# Minibinder edits against a putative Streptomyces Zn-dependent protease

Target sequence: MPLTDTLARVDADLTAGRVPVARQRLRGLVSSFPNDLMLRRRLAEVYRLYGEPAEAGRWMYLERDRDTAEAAAFEATYRTAPQRMRALAWRGPESLAGTTFARE

Starting binder: SEVEELREELRRVYEEYKSSGYDEAKLEEFLRKARRLLRRLFKAMGISESFLDSAVDFTINILKNQTPGALAYFFKNLRKDIKTVIDIFARIQ

In silico complex, binder last:
């Protein structure tokens, strides 16, 4: 299924208020496209609405405009740098990541 | 400011619903009050008249489908979560 079709389904789920369904679709997209920062950002938005600030922080961690409270919640959950690196599942170049590698 | 006052009124409406123990019979009253305040809030935030009703509908659909825990977090983080909802709504349009 093309990426654009799946994103349209995410939008439809959110419009209907089906936040957990949208979350699961976006998790699948991030698994398929692990270096796509736009998809990570969309997943973080959904986790924020889902009431999971540590996960919102996890998926925004590579962004310069990440929320500090969410980032702190992620760090409190994944307490060591190796744990955080595994959780981030980043395989792209450091130059595309906003701030995360400078801190690790 | 009007935006801050409207957010506080919205939080108070949520607290009434929370204090009922999230009583099923009180859900529709909560949503009705929230809808009126959200419309005023979005207008004060500068959302154009042509999008107000759809932006409110979008937000209400999210709120009515939340677990109590997710709802509590939404209202604890109200300023940021309102912005997140508006940003998502704008992208979908």
């Amino acid at each position: 299924m093309p990426l654009t079709d799946t994103l349209a389904r995410v939008d439809a789920d959110l419009t209907a208020g089906r936040v957990p369904v949208a979350r699961q679709r976006l998790r699948g997209l991030v698994s398929s496209f692990p270096n796509d920062l736009m998809l990570r950002r969309r997943l973080a938005e959904v986790y924020r609405l889902y009431g999971e600030p540590a996960e919102a922080g996890r998926w925004m961690y590579l962004e310069r405009d990440r929320d500090t409270a969410e980032a702190a919640a992620f760090e409190a959950t994944y307490r060591t740098a190796p744990q955080r690196m595994r959780a981030l599942a980043w395989r792209g170049p450091e130059s595309l990541a906003g701030t995360t590698f400078a801190r690790e | 400011s009007e935006v801050e006052e409207l957010r506080e009124e919205l939080r108070r409406v949520y607290e009434e619903y929370k204090s009922s123990g999230y009583d099923e019979a009180k859900l529709e009253e909560f949503l009705r009050k929230a809808r009126r305040l959200l419309r005023r809030l979005f207008k004060a935030m500068g959302i154009s008249e042509s999008f107000l009703d759809s932006a409110v509908d979008f937000t209400i659909n999210i709120l009515k489908n939340q677990t109590p825990g997710a709802l509590a977090y939404f209202f604890k983080n109200l300023r940021k979560d309102i912005k997140t909802v508006i940003d998502i709504f704008a992208r979908i349009q």

All structures and binding changes here are computational predictions, not laboratory measurements.

## Gln66 to Val, Lys80 to Phe

Here the edits sharply lower predicted binding, and the start remains the running best. Binder loop residue Gln66 hydrogen-bonds to target Leu49's backbone, while Lys80 in helix 5 forms a salt bridge with target Asp67. Neither replacement can make these bonds, and no reliable complex emerges.

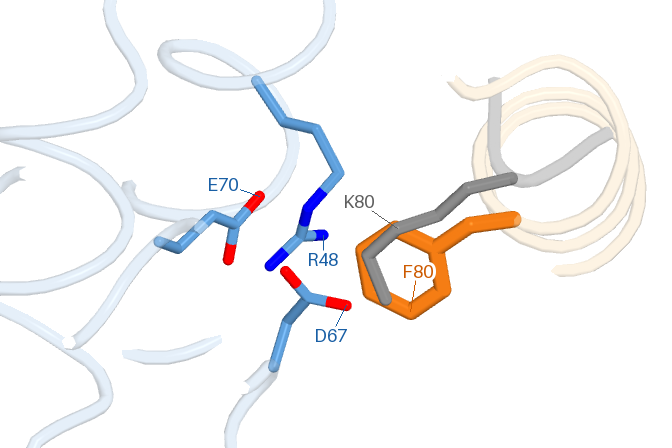
Lys80 to Phe near target Arg48, Asp67 and Glu70, with the old side chain gray, the new orange and target residues blue. Dashes in these pictures mark polar contacts in a single prediction; the description keeps to bonds found in a majority of the models.

## Asn65 to Asp, Ile92 to Thr

This mutant falls far below the running best in prediction, with no dependable placement. Binder Asn65 in helix 3 rests against target Gly17, and Ile92 in helix 5 against target Asp11. Added charge or reduced nonpolar surface could be responsible.

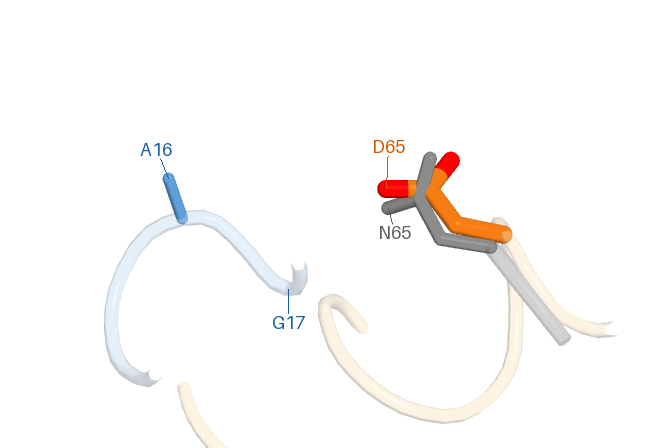
Asn65 to Asp, overlaid on the earlier pose, beside target Ala16 and Gly17.

## Asp81 to Phe, Arg91 to Gln

The short version: much worse predicted binding. In binder helix 5, Asp81 only grazes target Arg48 and Leu49, while Arg91 pairs with target Glu45. Glutamine forfeits that charge pairing and phenylalanine may crowd the surface, though the docking is too uncertain to tell.

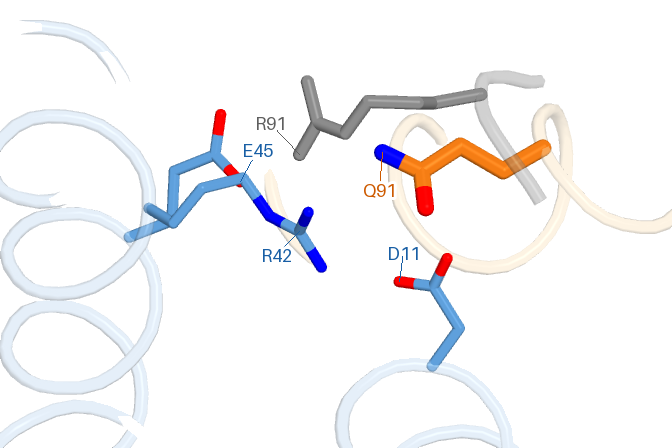
Arg91 to Gln near target Asp11, Arg42 and Glu45.

## Phe74 to Ile, Ile92 to Gly

These edits are predicted to render the binder far less potent at binding, and its position becomes unresolved. Binder Phe74 in helix 4 covers target Leu49, which isoleucine may not reach. Glycine removes the side chain meeting target Asp11 and tends to loosen helices.

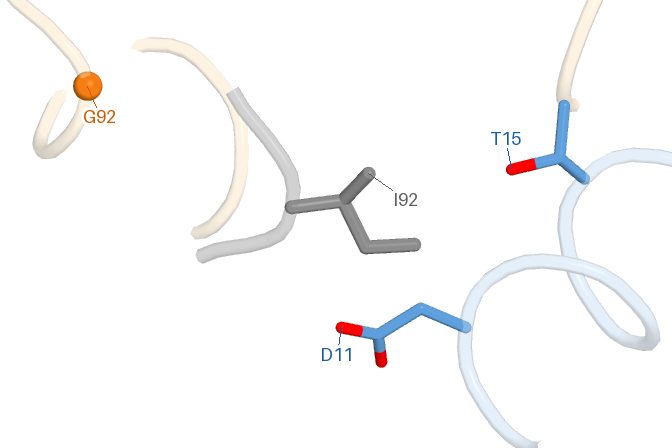
Ile92 to Gly, overlaid on the earlier pose, near target Asp11 and Thr15.

## Ile62 to Lys, Ile88 to Val

Here computed binding drops steeply, leaving no credible arrangement. Binder Ile62 in helix 3 touches target Val19, and Ile88 in helix 5 lies against target Glu45. Lysine brings charge to a nonpolar contact and valine shortens the reach; either could hurt.

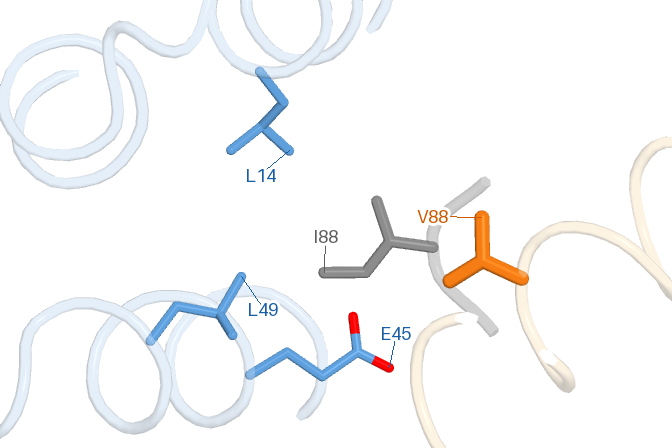
Ile88 to Val, overlaid on the earlier pose, near target Leu14, Glu45 and Leu49.

## Asn65 to Val, Gln66 to Leu

The binder bearing these edits is predicted to trail the running best badly. The original polar pair meets target Gly17 and the Leu49 backbone. Both replacements are nonpolar, but without a trustworthy complex their effects cannot be separated.

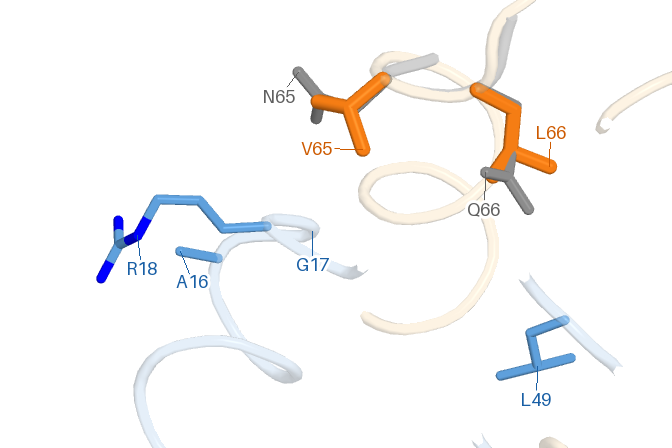
Asn65 to Val and Gln66 to Leu, overlaid on the earlier pose, near target Gly17 and Leu49.

## Lys80 to Glu, Arg91 to Gln

In short, predicted binding is much weaker. Both original side chains form salt bridges, to target Asp67 and Glu45 respectively. Glutamate would face a like charge and glutamine is neutral, which may explain why no clear docking appears.

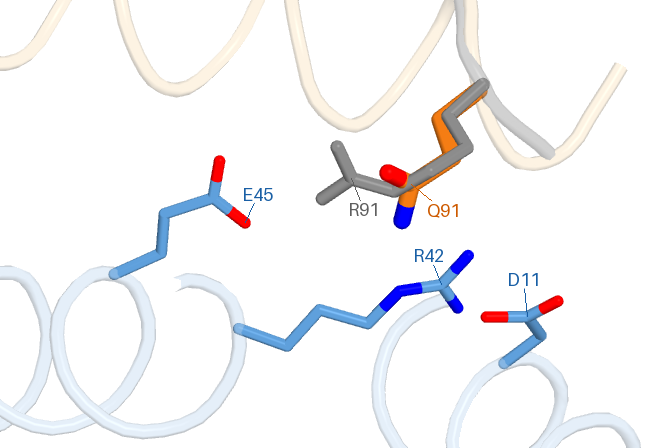
Arg91 to Gln, overlaid on the earlier pose, near target Arg42 and Glu45.

## Ile62 to Val, Val85 to Met

This pair is expected to weaken binding greatly, and the binder finds no convincing position. Binder Ile62 meets target Val19, and Val85 in helix 5 meets target Leu49. Both positions stay hydrophobic, suggesting that size and shape matter too.

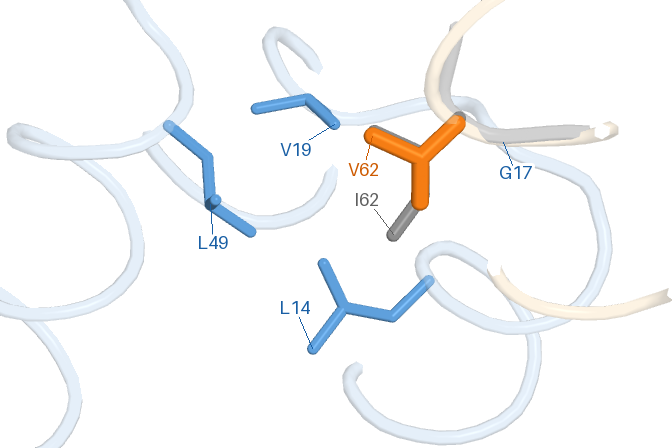
Ile62 to Val, overlaid on the earlier pose, near target Val19 and Leu49.

## Ile88 to Tyr, Arg91 to Tyr

Here predicted binding falls heavily, with no settled complex. Both original residues contact target Glu45. The rings may be too bulky for neighboring helical turns, and tyrosine cannot reproduce the arginine's salt bridge.

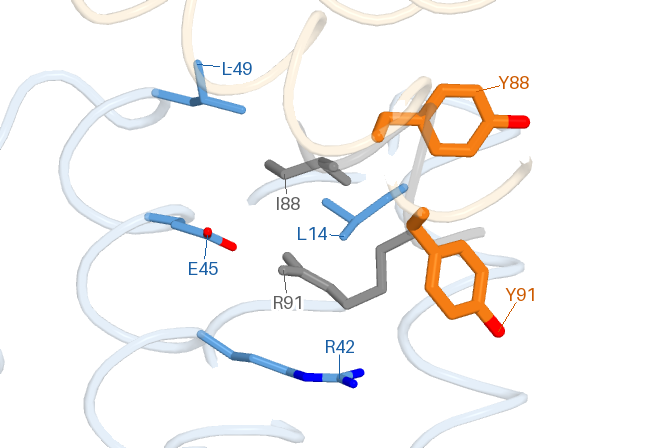
Ile88 to Tyr and Arg91 to Tyr, overlaid on the earlier pose, near target Arg42 and Glu45.

## Phe58 to Met, Tyr73 to Leu

The mutant's modelled binding is far poorer than the running best's. In binder helix 3, Met58 keeps target Leu14 but loses Thr15; in helix 4, Leu73 still meets target Gly51 and Pro53. The binder shifts, losing its Gly17 and Arg42 contacts and the hydrogen bond from its Thr84 to target Arg48. One or both rings may help set its orientation.

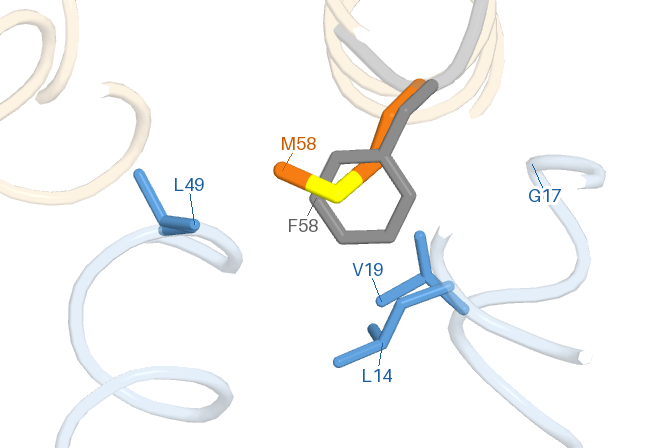
Phe58 to Met, with the old binder overlaid on the new pose, near target Leu14, Val19 and Leu49.

## Ala70 to Phe, Lys80 to Asn

The short version: far weaker predicted binding, with no reliable placement. Binder Ala70 in helix 4 sits against target Tyr50, where a ring may not fit. Asn80 lacks the charge that pairs with target Asp67.

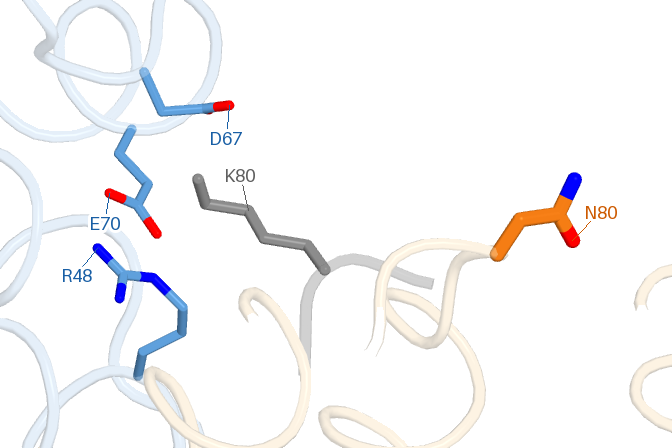
Lys80 to Asn, overlaid on the earlier pose, near target Arg48, Asp67 and Glu70.

## Gln66 to Ile, Arg91 to Asn

These edits are predicted to leave the binder much less able to bind, and the start stays the running best. Isoleucine cannot supply the side-chain hydrogen bond to target Leu49, nor asparagine the salt bridge to target Glu45. The uncertain docking cannot show which matters.

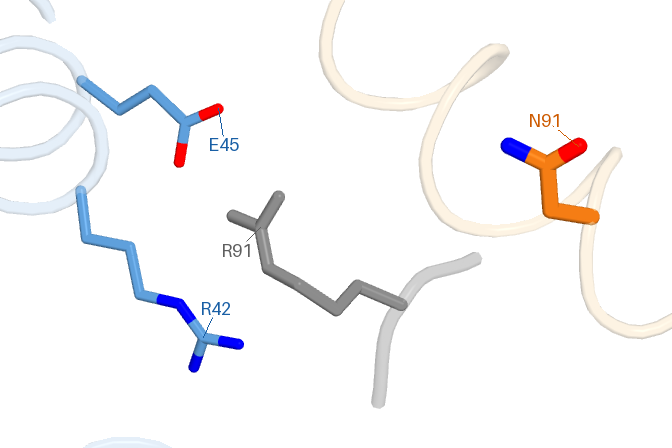
Arg91 to Asn, overlaid on the earlier pose, near target Arg42 and Glu45.

## Asp81 to Met, Asp87 to Arg

Here the edits greatly raise predicted binding, and this mutant becomes the running best. Where aspartate only brushed target Arg48 and Leu49, Met81 settles against both, plausibly because its flexible, nonpolar chain suits leucine and the arginine's stem. Also in helix 5, binder position 87 goes from no lasting contact to an arginine near the like-charged target Arg48, which explains no gain. Neither edit is tested alone.

Binder Phe58 also trades target Thr15 for Val19 and Leu49, and binder Asn61 moves its hydrogen bond from target Thr15's backbone to Gly17's.

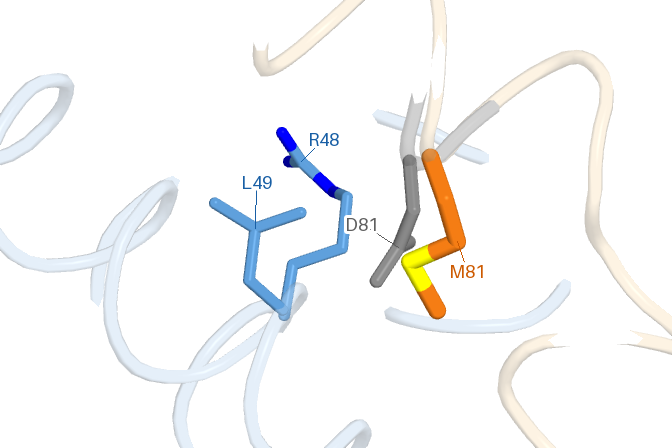
Asp81 to Met beside target Arg48 and Leu49.

## Phe58 to Lys, Gln66 to Arg

This mutant is predicted to do far worse than the running best and has no dependable pose. Lysine puts a charge where phenylalanine nestles among target Leu14, Val19 and Leu49, which is probably costly. Arginine adds another where glutamine meets target Leu49 and Tyr50.

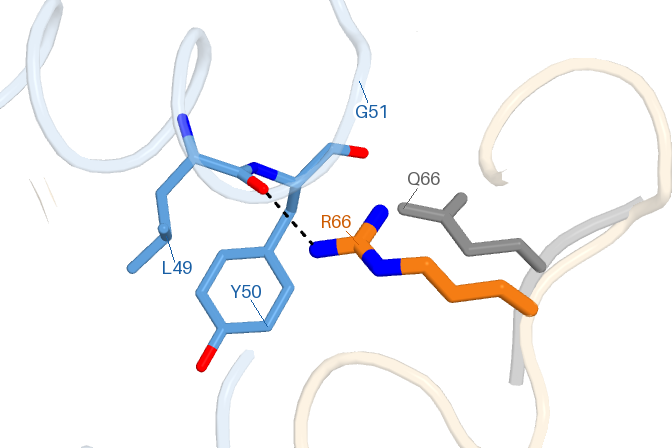
Gln66 to Arg near target Leu49, Tyr50 and Gly51.

## Lys80 to Gln, Arg91 to Phe

In brief, computed binding is much worse. Gln80 loses steady target contact, including the lysine's salt bridges to target Asp67 and Glu70. Phe91 spreads over target Met38, Arg41, Arg42 and Glu45 but gives up the Glu45 salt bridge. Broader contact apparently does not repay the lost charge pairing.

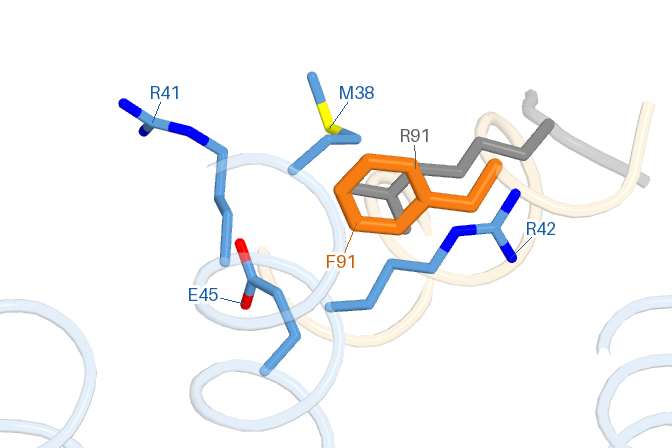
Arg91 to Phe among target Met38, Arg41, Arg42 and Glu45.

## Tyr73 to Phe, Lys80 to Arg

These edits are expected to render the binder far less potent at binding than the running best. Phe73 still meets target Gly51 and Pro53, and Arg80 keeps the salt bridges to target Asp67 and Glu70, though its charge lies close to target Arg48. That repulsion or the missing tyrosine hydroxyl might matter, but the contacts do not explain so large a drop.

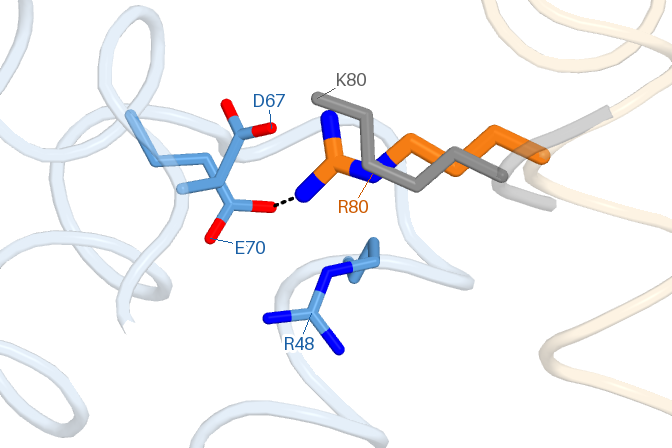
Lys80 to Arg among target Arg48, Asp67 and Glu70.

## Ile47 to Val, Gln66 to Leu

Here predicted binding rises, and both edits join the running best. Binder loop position 47 has no lasting target contact before or after. Leu66 only skims target Leu49, giving up the glutamine's hydrogen bond and its contact with target Tyr50. Binder Phe58 and Asn61 return to target Thr15, and Asn65 to target Gly17.

The contacts offer no clear cause for the gain, but the glutamine's bond appears dispensable here. The earlier loss with Leu66 may therefore reflect Asn65 to Val or the different background.

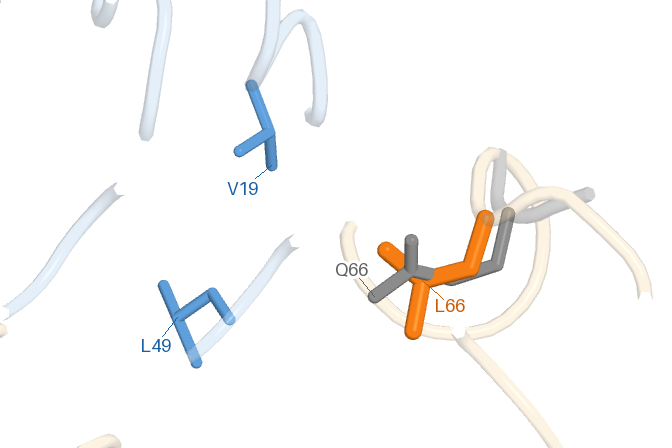
Gln66 to Leu, with the old binder overlaid on the new pose, near target Val19 and Leu49.

## Met81 to Val, Ile88 to Arg

The binder bearing these edits falls far short of the running best in prediction. Val81 scarcely reaches target Arg48 and Leu49, and binder Thr67 leaves target Tyr50. Arg88 keeps the isoleucine's contacts with target Glu45 and Leu49 and adds salt bridges to Asp11 and Glu45. These apparently cannot offset the shorter side chain at 81, or the cost of placing charge beside leucine.

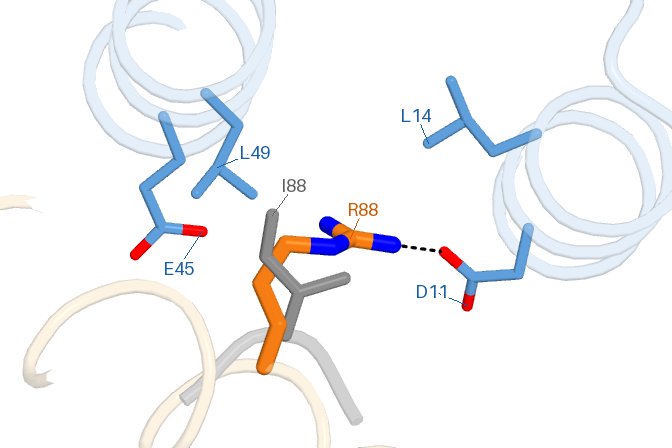
Ile88 to Arg among target Asp11, Leu14, Glu45 and Leu49.

## The overall best

The best design carries Ile47 to Val, Gln66 to Leu, Asp81 to Met and Asp87 to Arg. It is predicted to bind far better than the start, with a confidently modelled interface.

Final binder: SEVEELREELRRVYEEYKSSGYDEAKLEEFLRKARRLLRRLFKAMGVSESFLDSAVDFTINILKNLTPGALAYFFKNLRKMIKTVIRIFARIQ

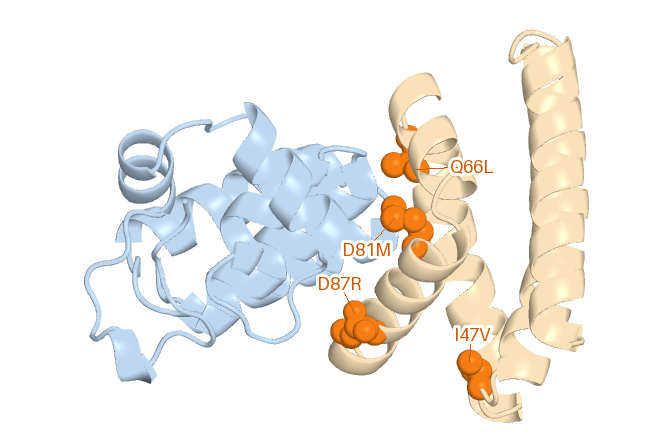
The final complex, with the target pale blue, the binder pale orange and the changed side chains as orange spheres.

## What this target wants

Every mutant pairs two edits, so these preferences are inferences. The predictions favor nonpolar cover for target Leu49 and the adjoining Arg48 and Glu45, supplied by binder Met81, Thr84 and Ile88. They favor rings at binder 58, against target Leu14 and Thr15, and at 73, preferably tyrosine, against target Gly51 and Pro53. Small Ala70 suits target Tyr50, Asn61 and Asn65 suit target Thr15 and Gly17, and Ile92 covers target Asp11.

Positive charge is favored at binder Lys80, facing target Asp67 and Glu70, and Arg91, facing target Glu45. Position 66 can do without its hydrogen bond. The predictions argue against neutralizing 80 or 91, adding charge at 58, 62 or 88, or shrinking the nonpolar contacts, and even conservative swaps can accompany large losses.